An antibody Fv against a bacterial 3-methylmercaptopropionyl-CoA ligase

An arginine on one of the target's helices is the landmark of this site, and the starting antibody surrounds it with an aspartate and aromatic side chains. The target is a bacterial 3-methylmercaptopropionyl-CoA ligase, possibly just one domain of it. Nothing here is measured in the lab: the structures are predicted, and each effect is judged by computation.

Target: MIISGGENVYSAEVELALLKHPDIAMAAVVGAPDEKWGERVTALIVPKQGAALTEGEIQSHCRELLAGYKVPKTVLFEAALPLTPSGKVQKGPLRERLRHQ

Starting Fv: VH: QVQLQQPGTELVNPGASLKMSCKTSGYDFTWSHTHWVKQTPGQGLEWIGAILPVLNFISYSQKFKGKATLTTDTSSSTAYMQLSSLTSEDSAVYYCARSKDGSLDYWGQGTSVTVSS VL: QIVLTQSPSSLAVSVGEKVTLSCKSSQSLYIDLFEDNYLAWYQQKSGRSPKLLLHWASTRASGVPDRFTGSGSGTDFTLTISSVKAEDLAVYYCQQSRTDIWTFGGGTKLEIK

Structure prediction before any mutation:
């Protein structure tokens, strides 16, 4: 659960919405430290091979499915995401990387 | 053209349950939120809840948790609302509506529900 | 839950007069990322379904006459009818979509003298 601007944002809910986009291969949603918001809703996206995605397209897609405060304020594009042995995305390394921006 | 079709009237006994339909056409039902709104005579509009089929997301007003249950049948583009344990306080017009841009841009004609002893 | 308070509860005006209807929210309806206020206005004539007039506080829905304008931001919102017509006899509702839980205001009944 991410607390952004005093509001609860559940990463699984946002991730489910992201994965409905036909050009997204993998998605993870984490809270990054933010001076204004406490936590900033941040999406890390692995596009499908050959797809050209923008932050604005990801945000527009989410806006149609989710309440506006849940929409990722930052979208980062990645070649891959770290996985557990069971194939789940490891969010710890992603949160740690975002702390040191 | 966008349409939401609802039955006109339902007469039901106290204590029963009622499942009412909202058959839609002219838009992508699976990717759209369907909302339900109650209106009692002489009172304003009350939001009941909404359902988004593509994600199976369902939200309820606190007042209607345990009273209303929202479901869909995407193969027929139809939304349903079931009201349980009906009382005279449930007598009202019930609307279904589609949302876009944070608003309800198309509405059904409403189902008038009368709970009689 | 976000409470919307509409005022006045009713009013009567003559054809051609300017009307200003108020909707006040218990919480800000502004979403910073989109720079939009998540407030809508509806018109409901007796015996009919509500009709969308405005969304995002000030954007007119298709087919809505330009005499209907919306303004305000944050917690204070206004619907203005610049020159009332007899056909504007209705109840007017505001509605918020800031969160997953939507709410309506109590309505303002507009009567024509």
């Amino acid at each position: 659960m991410i607390i952004s601007g005093g509001e609860n944002v559940y990463s699984a809910e946002v991730e489910l919405a992201l994965l409905k986009h036909p050009d997204i291969a993998m998605a993870a949603v984490v809270g990054a430290p933010d001076e204004k918001w406490g936590e900033r809703v941040t999406a890390l996206i692995v596009p499908k091979q050959g797809a050209a995605l923008t932050e604005g397209e990801i945000q527009s897609h989410c806006r149609e499915l989710l309440a506006g405060y849940k929409v990722p304020k930052t979208v980062l594009f990645e070649a891959a995401l770290p996985l557990t042995p069971s194939g789940k995305v490891q969010k710890g390394p992603l949160r740690e990387r975002l702390r040191h921006q | 053209q966008v349409q939401l079709q609802q039955p006109g009237t339902e007469l039901v006994n106290p204590g029963a349950s009622l499942k009412m339909s909202c058959k839609t056409s002219g838009y992508d039902f699976t990717w759209s939120h369907t909302h339900w709104v109650k209106q009692t005579p002489g009172q304003g509009l009350e939001w009941i809840g909404a359902i988004l089929p593509v994600l199976n997301f369902i939200s309820y007003s606190q007042k209607f948790k345990g009273k209303a249950t929202l479901t869909t049948d995407t193969s027929s583009s139809t939304a349903y609302m079931q009201l349980s344990s009906l009382t005279s306080e449930d007598s009202a017009v019930y609307y279904c509506a589609r949302s876009k841009d944070g608003s309800l841009d198309y509405w059904g004609q409403g189902t008038s529900v009368t709970v009689s002893s | 839950q976000i409470v919307l308070t509409q005022s006045p509860s009713s009013l009567a005006v003559s054809v051609g007069e300017k009307v200003t209807l108020s909707c006040k929210s218990s919480q800000s309806l502004y979403i910073d990322l989109f720079e939009d206020n998540y407030l809508a206005w509806y018109q409901q004539k007796s015996g009919r379904s509500p009709k969308l007039l405005l969304h995002w506080a000030s954007t007119r829905a298709s087919g809505v006459p330009d005499r209907f304008t919306g303004s305000g931001s944050g917690t204070d919102f206004t619907l203005t009818i610049s020159s009332v017509k007899a056909e504007d006899l209705a109840v007017y509702y505001c509605q918020q979509s800031r969160t997953d839980i939507w709410t309506f205001g109590g309505g303002t009944k507009l009567e024509i003298k």

Numbering is sequential along each chain, so the arginine is target R63. Each variant is built on and compared with the reference, the best design up to that point.

Variant 1. Heavy-chain F57S comes with light-chain D32G and F34I. Heavy-chain F57 lies against target E13, L16 and L66. Light-chain D32 pairs with target K36 and touches W37, while light-chain F34 covers target R63 and V71. The Fv bearing these mutations is predicted to hold the target far less well than the reference. It finds no reliable pose, and with two rings and a charge removed together, no single loss can be blamed.

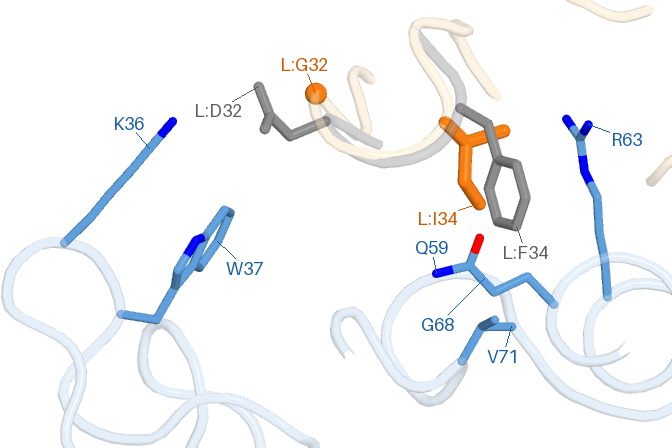
Light-chain F34I and D32G, overlaid on the reference pose near target K36, W37, R63 and V71, with old side chains gray, new ones orange and the target's residues blue. Throughout, dashed lines are the polar contacts of just the one model drawn; a bond that most other predictions lack is treated as absent in the text.

Variant 2. Heavy-chain F57H is combined with light-chain I31F and Y38I. In the light chain, I31 rests on target G68 and Y69, and Y38 hydrogen-bonds to target R63. Together the mutations greatly weaken the predicted interaction. The placement becomes uncertain; isoleucine cannot make the tyrosine's hydrogen bond, but that is only one possible cause.

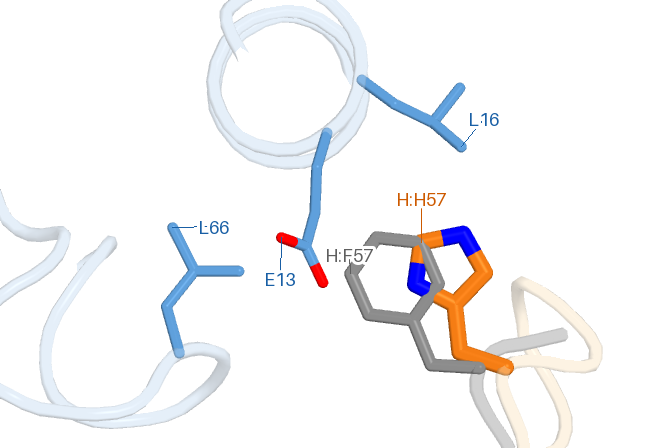
Heavy-chain F57H, overlaid on the reference pose beside target E13, L16 and L66.

Variant 3. Light-chain D32I replaces the CDR-L1 aspartate that pairs with target K36 and touches W37. This makes the Fv bind worse in the model. Isoleucine still meets W37, but the salt bridge goes, as does the contact of light-chain I31 with target G68. Hydrophobic surface apparently cannot stand in for the charge.

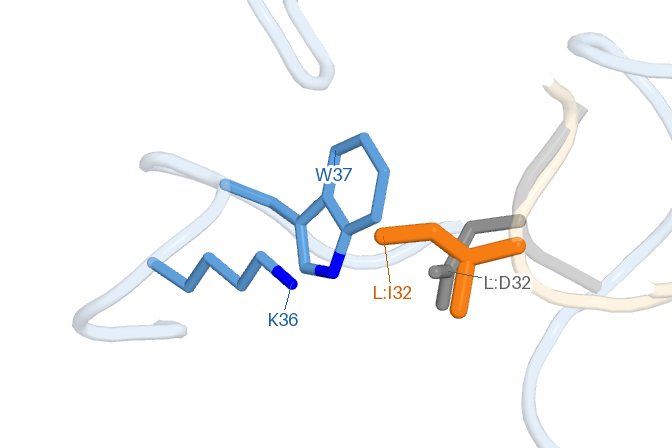
Light-chain D32I with target K36 and W37.

Variant 4. Heavy-chain D101N changes a CDR-H3 residue that has no consistent target contact. The variant looks like a far worse binder in the prediction. The asparagine only grazes target E64, and heavy-chain F57 loses target L66. These small shifts do not explain so large a drop.

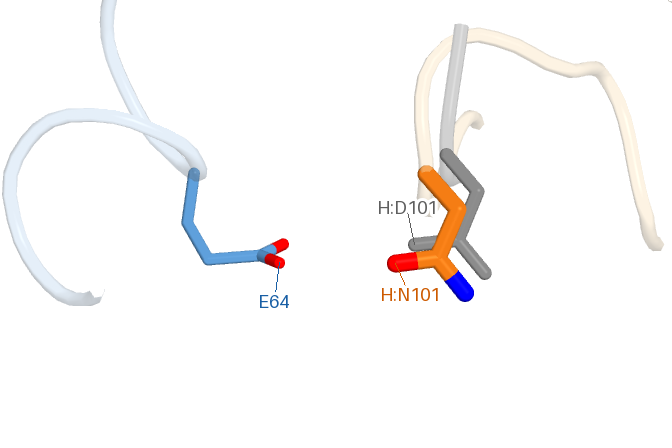
Heavy-chain D101N with target E64.

Variant 5. Heavy-chain W31E and F57T remove two aromatics, W31 from target K20 and L65, and F57 from target E13, L16 and L66. In silico, affinity improves, and this becomes the reference. The glutamate just brushes L65, the threonine makes no lasting contact, and heavy-chain L55 also lets go of L65. The contacts do not account for the gain, and neither mutation can take the credit alone.

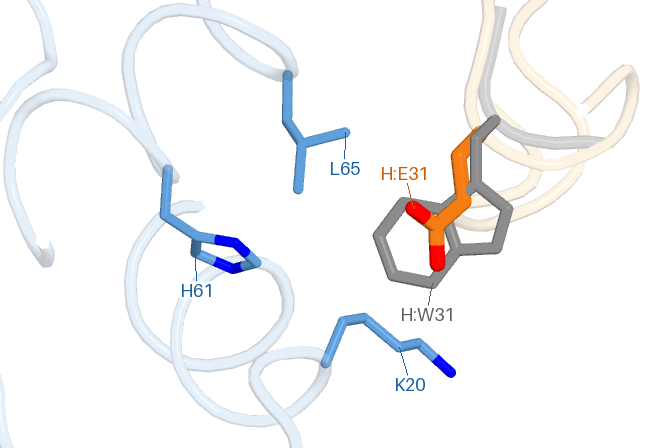
Heavy-chain W31E with target K20, H61 and L65.

Variant 6. Light-chain I31R and D100Y alter the isoleucine over target G68 and Y69 and the CDR-L3 aspartate that pairs with target K70, close to the like-charged E13. After these mutations, predicted affinity is far lower. No dependable complex emerges. Both add bulk and make the Fv more positive near K70, and either change could be responsible.

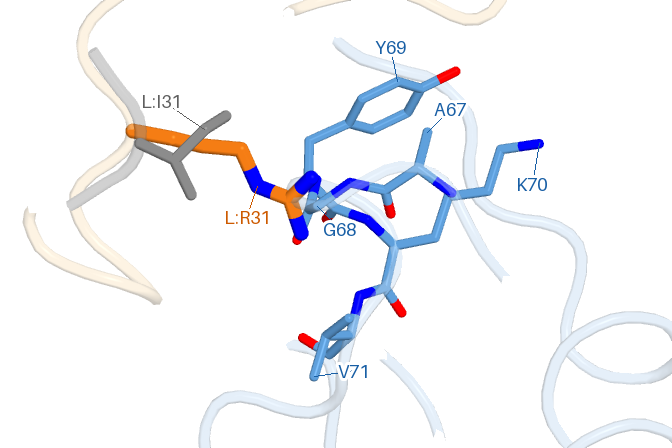
Light-chain I31R, overlaid on the reference pose along target A67 to V71.

Variant 7. Light-chain I31T, Y38F and D100S affect the contacts with target G68 and Y69, R63, and K70, respectively. This Fv is expected to stick far less well than the reference. Its position is unresolved. Each mutation is modest, but a hydrogen-bonding hydroxyl, an acid and some hydrophobic surface all disappear at once.

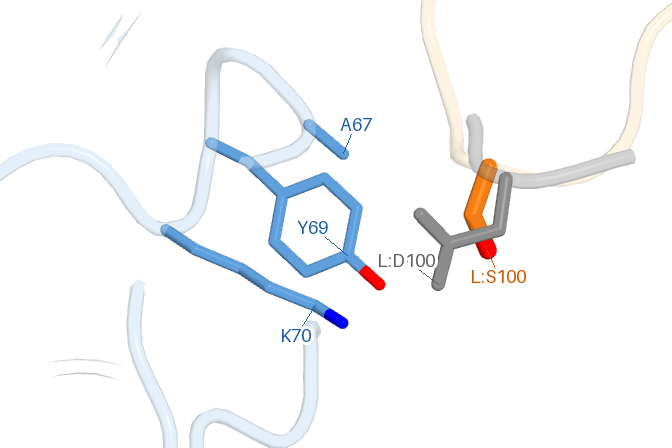
Light-chain D100S with target A67, Y69 and K70.

Variant 8. Heavy-chain L55W enlarges the CDR-H2 leucine that sits against target L16, A17 and K20. The mutation severely weakens the modelled interaction. The Fv no longer docks convincingly, which suggests that an indole is too large for this spot on the helix.

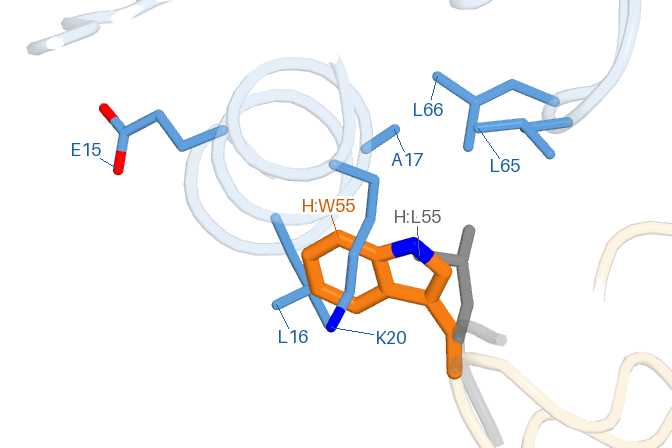
Heavy-chain L55W, overlaid on the reference pose near target L16, A17 and K20.

Variant 9. Heavy-chain D101S comes with light-chain R98E. In this reference the aspartate lies near target E64, a like charge, and the arginine forms a salt bridge with target E7. The pair makes the Fv a poorer predicted binder. The serine gains a backbone hydrogen bond to E64, but the glutamate only skims target A67, G68 and Y69, and light-chain I31 loses Y69. The broken E7 bridge is a plausible cost, though it is not isolated.

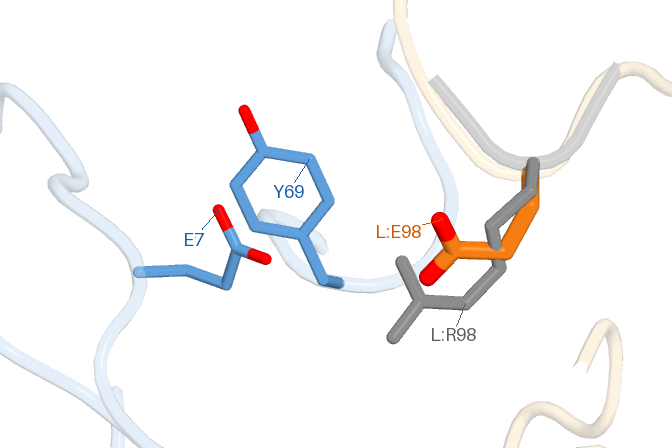
Light-chain R98E with target E7 and Y69.

Variant 10. Heavy-chain L52I joins light-chain I31T and L33Y. Heavy-chain L52 touches target L65, light-chain I31 touches target G68 and Y69, and light-chain L33 now nestles among target Q59, V71 and K73. By computation, this looks like a much worse binder. There is no trustworthy pose to show which of these reshaped hydrophobic contacts matters.

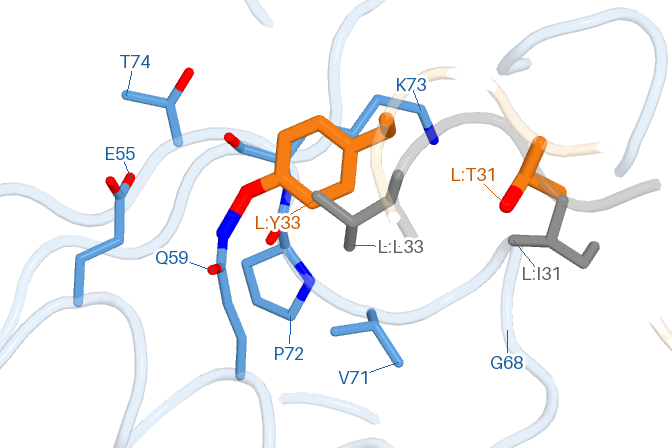
Light-chain L33Y and I31T with target Q59, G68, V71 and K73.

Variant 11. Light-chain D100S, now alone, removes the acid that pairs with target K70 and sits near E13. Computed affinity declines. The serine hydrogen-bonds to K70, but that salt bridge is gone, and so is the one between light-chain R98 and target E7. The attraction to K70 seems to outweigh any repulsion from E13.

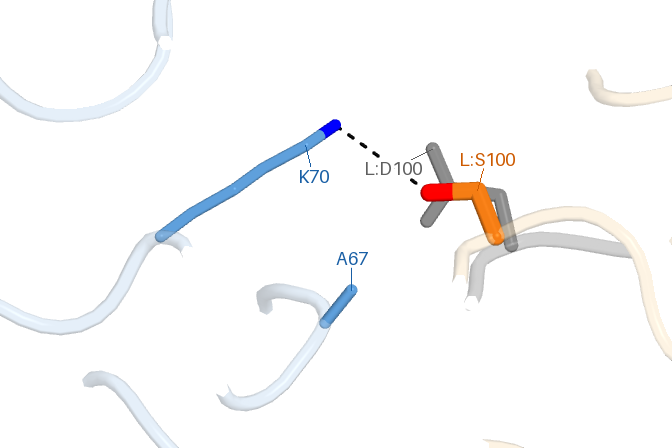
Light-chain D100S with target A67 and K70.

Variant 12. Light-chain D32R reverses the charge that faces target K36, beside W37. After this mutation, the expected affinity is lower. Like isoleucine, arginine keeps the W37 contact and gives up the salt bridge, so the acid is probably what this position contributes.

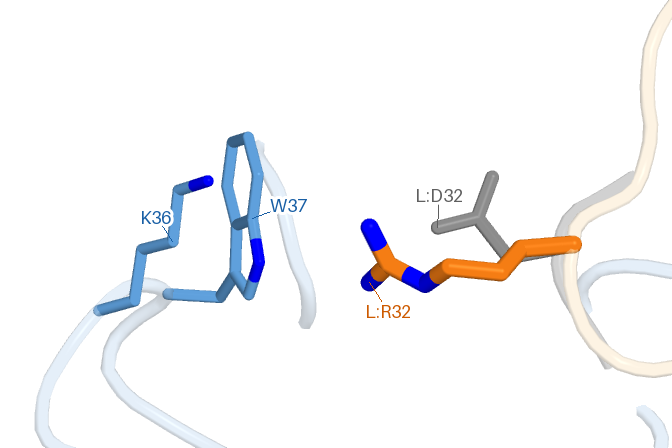
Light-chain D32R with target K36 and W37.

Variant 13. Light-chain L33G strips away the side chain lying among target Q59, V71 and K73. The resulting Fv is predicted to hold on far less well. It has no well-defined binding mode. Glycine offers nothing to fill that space and may also loosen CDR-L1, which supplies much of the interface.

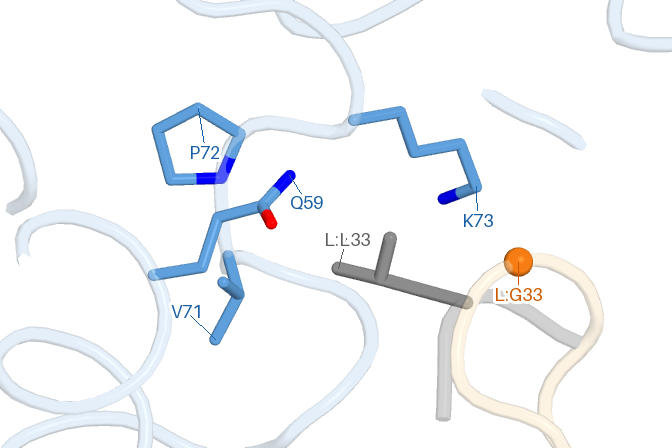
Light-chain L33G with target Q59, V71, P72 and K73.

Variant 14. Heavy-chain L52M swaps the leucine against target L65 for an unbranched side chain. This sharply weakens the predicted interaction. Methionine still reaches L65, so the contacts give no explanation; leucine's more compact shape may simply fit better.

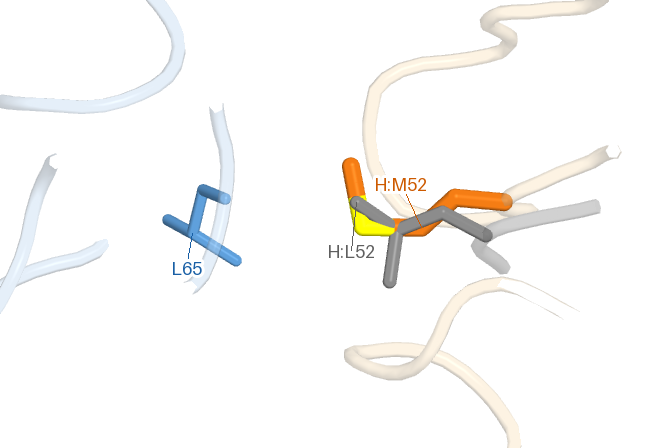
Heavy-chain L52M with target L65.

Variant 15. Heavy-chain G102H adds a side chain at a CDR-H3 position with no regular target contact. It makes the Fv bind better in the model, and is carried forward. The histidine hydrogen-bonds to the backbone of target R63 and L66 and lies against A67. Heavy-chain D101 gains a backbone hydrogen bond to target E64, while light-chain F34 and Y38 pick up target Q59 and G68, respectively. The ring probably fills unused space at the end of the helix and settles the neighboring loops.

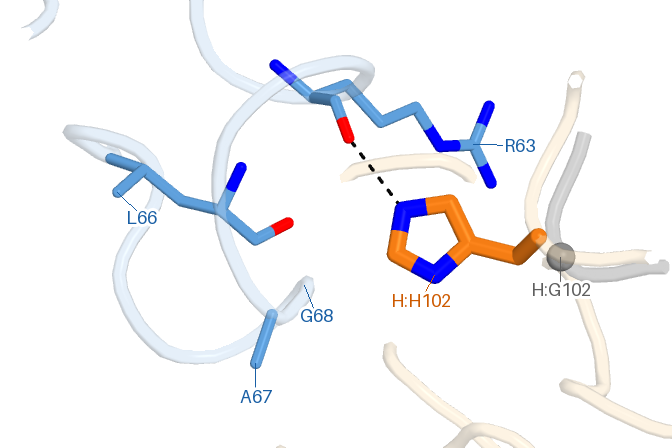
Heavy-chain G102H with target R63, L66, A67 and G68.

Variant 16. Heavy-chain E31W and N56G come with light-chain D32E. Heavy-chain E31 only brushes target L65, heavy-chain N56 has no persistent contact, and light-chain D32 engages target K36 and W37. The variant looks like a better binder in the prediction and becomes the reference. The restored tryptophan spans target K20, H61 and L65, the glycine stays clear of the target, and the glutamate keeps the K36 bridge and W37 contact. The tryptophan's coverage may help, but the three effects cannot be separated.

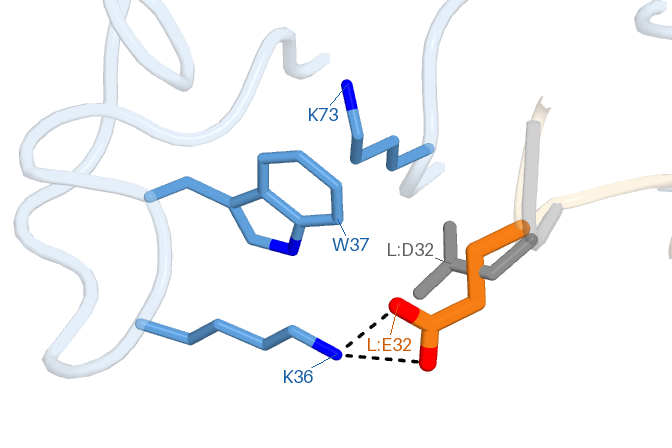
Light-chain D32E with target K36, W37 and K73.

Variant 17. Light-chain I31H puts a polar ring where isoleucine rests on target G68 and Y69. In silico, affinity falls. The histidine keeps those contacts and even adds a hydrogen bond to the G68 backbone. That bond may not repay the cost of taking a polar group out of water.

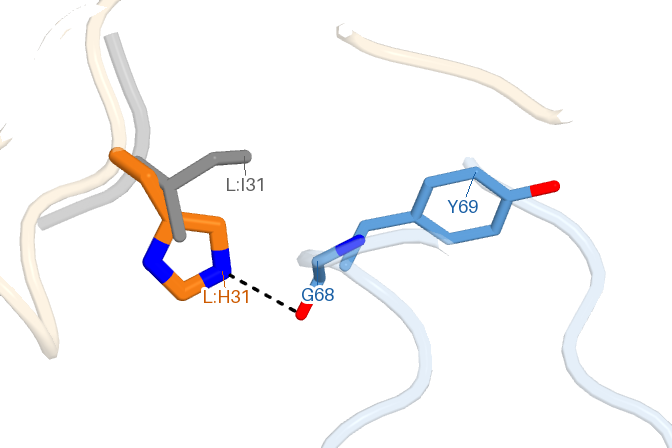
Light-chain I31H with target G68 and Y69.

Variant 18. Heavy-chain L55G accompanies light-chain Y38F and D100L. Heavy-chain L55 now touches target L16 and A17. Light-chain Y38 bonds to target R63 and touches G68, and light-chain D100 pairs with target K70. After these mutations, modelled affinity is far lower. No credible pose remains, perhaps because packing, a hydrogen bond and a salt bridge are removed together.

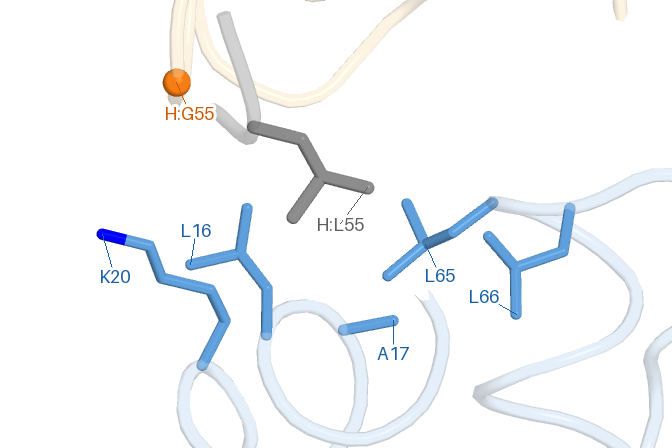
Heavy-chain L55G, overlaid on the reference pose near target L16, A17 and K20.

The best design overall is variant 16, with a confidently modelled interface and far better predicted binding than the start. It carries heavy-chain N56G, F57T and G102H and light-chain D32E, with heavy-chain W31 back in place.

Final Fv: VH: QVQLQQPGTELVNPGASLKMSCKTSGYDFTWSHTHWVKQTPGQGLEWIGAILPVLGTISYSQKFKGKATLTTDTSSSTAYMQLSSLTSEDSAVYYCARSKDHSLDYWGQGTSVTVSS VL: QIVLTQSPSSLAVSVGEKVTLSCKSSQSLYIELFEDNYLAWYQQKSGRSPKLLLHWASTRASGVPDRFTGSGSGTDFTLTISSVKAEDLAVYYCQQSRTDIWTFGGGTKLEIK

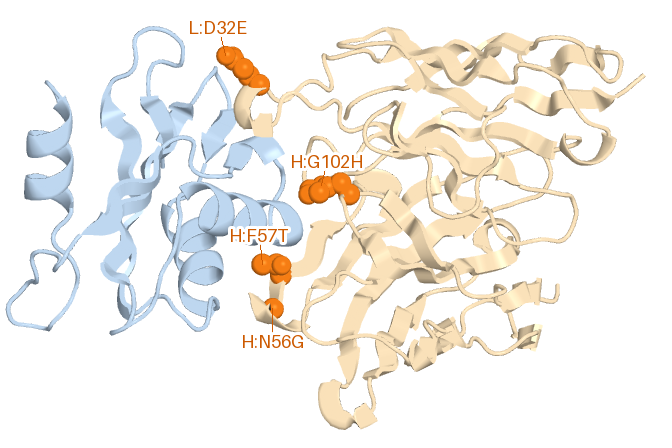
The final complex, with the target pale blue, the Fv pale orange and the side chains that differ from the start as orange spheres.

For this target, the predictions favor acids opposite its lysines: aspartate or glutamate at light-chain 32 for K36, and aspartate at light-chain 100 for K70. Light-chain R98 pairs with target E7, and light-chain F34, D36, Y38 and W56 surround target R63, though none of these is tested alone. Histidine at heavy-chain 102, reaching the target backbone at R63, is the one individually demonstrated gain in predicted binding.

The predictions also favor branched aliphatic side chains: leucine at heavy-chain 52 against target L65, at heavy-chain 55 against target L16 and A17, and at light-chain 33 against target V71, with isoleucine at light-chain 31 over target G68 and Y69. The best design has tryptophan at heavy-chain 31 and needs no aromatic at heavy-chain 57. The changes to avoid, by these predictions, are neutralizing or reversing the lysine-facing acids, resizing or reshaping those leucines, and putting asparagine in place of heavy-chain D101, even though that aspartate sits near a target acid.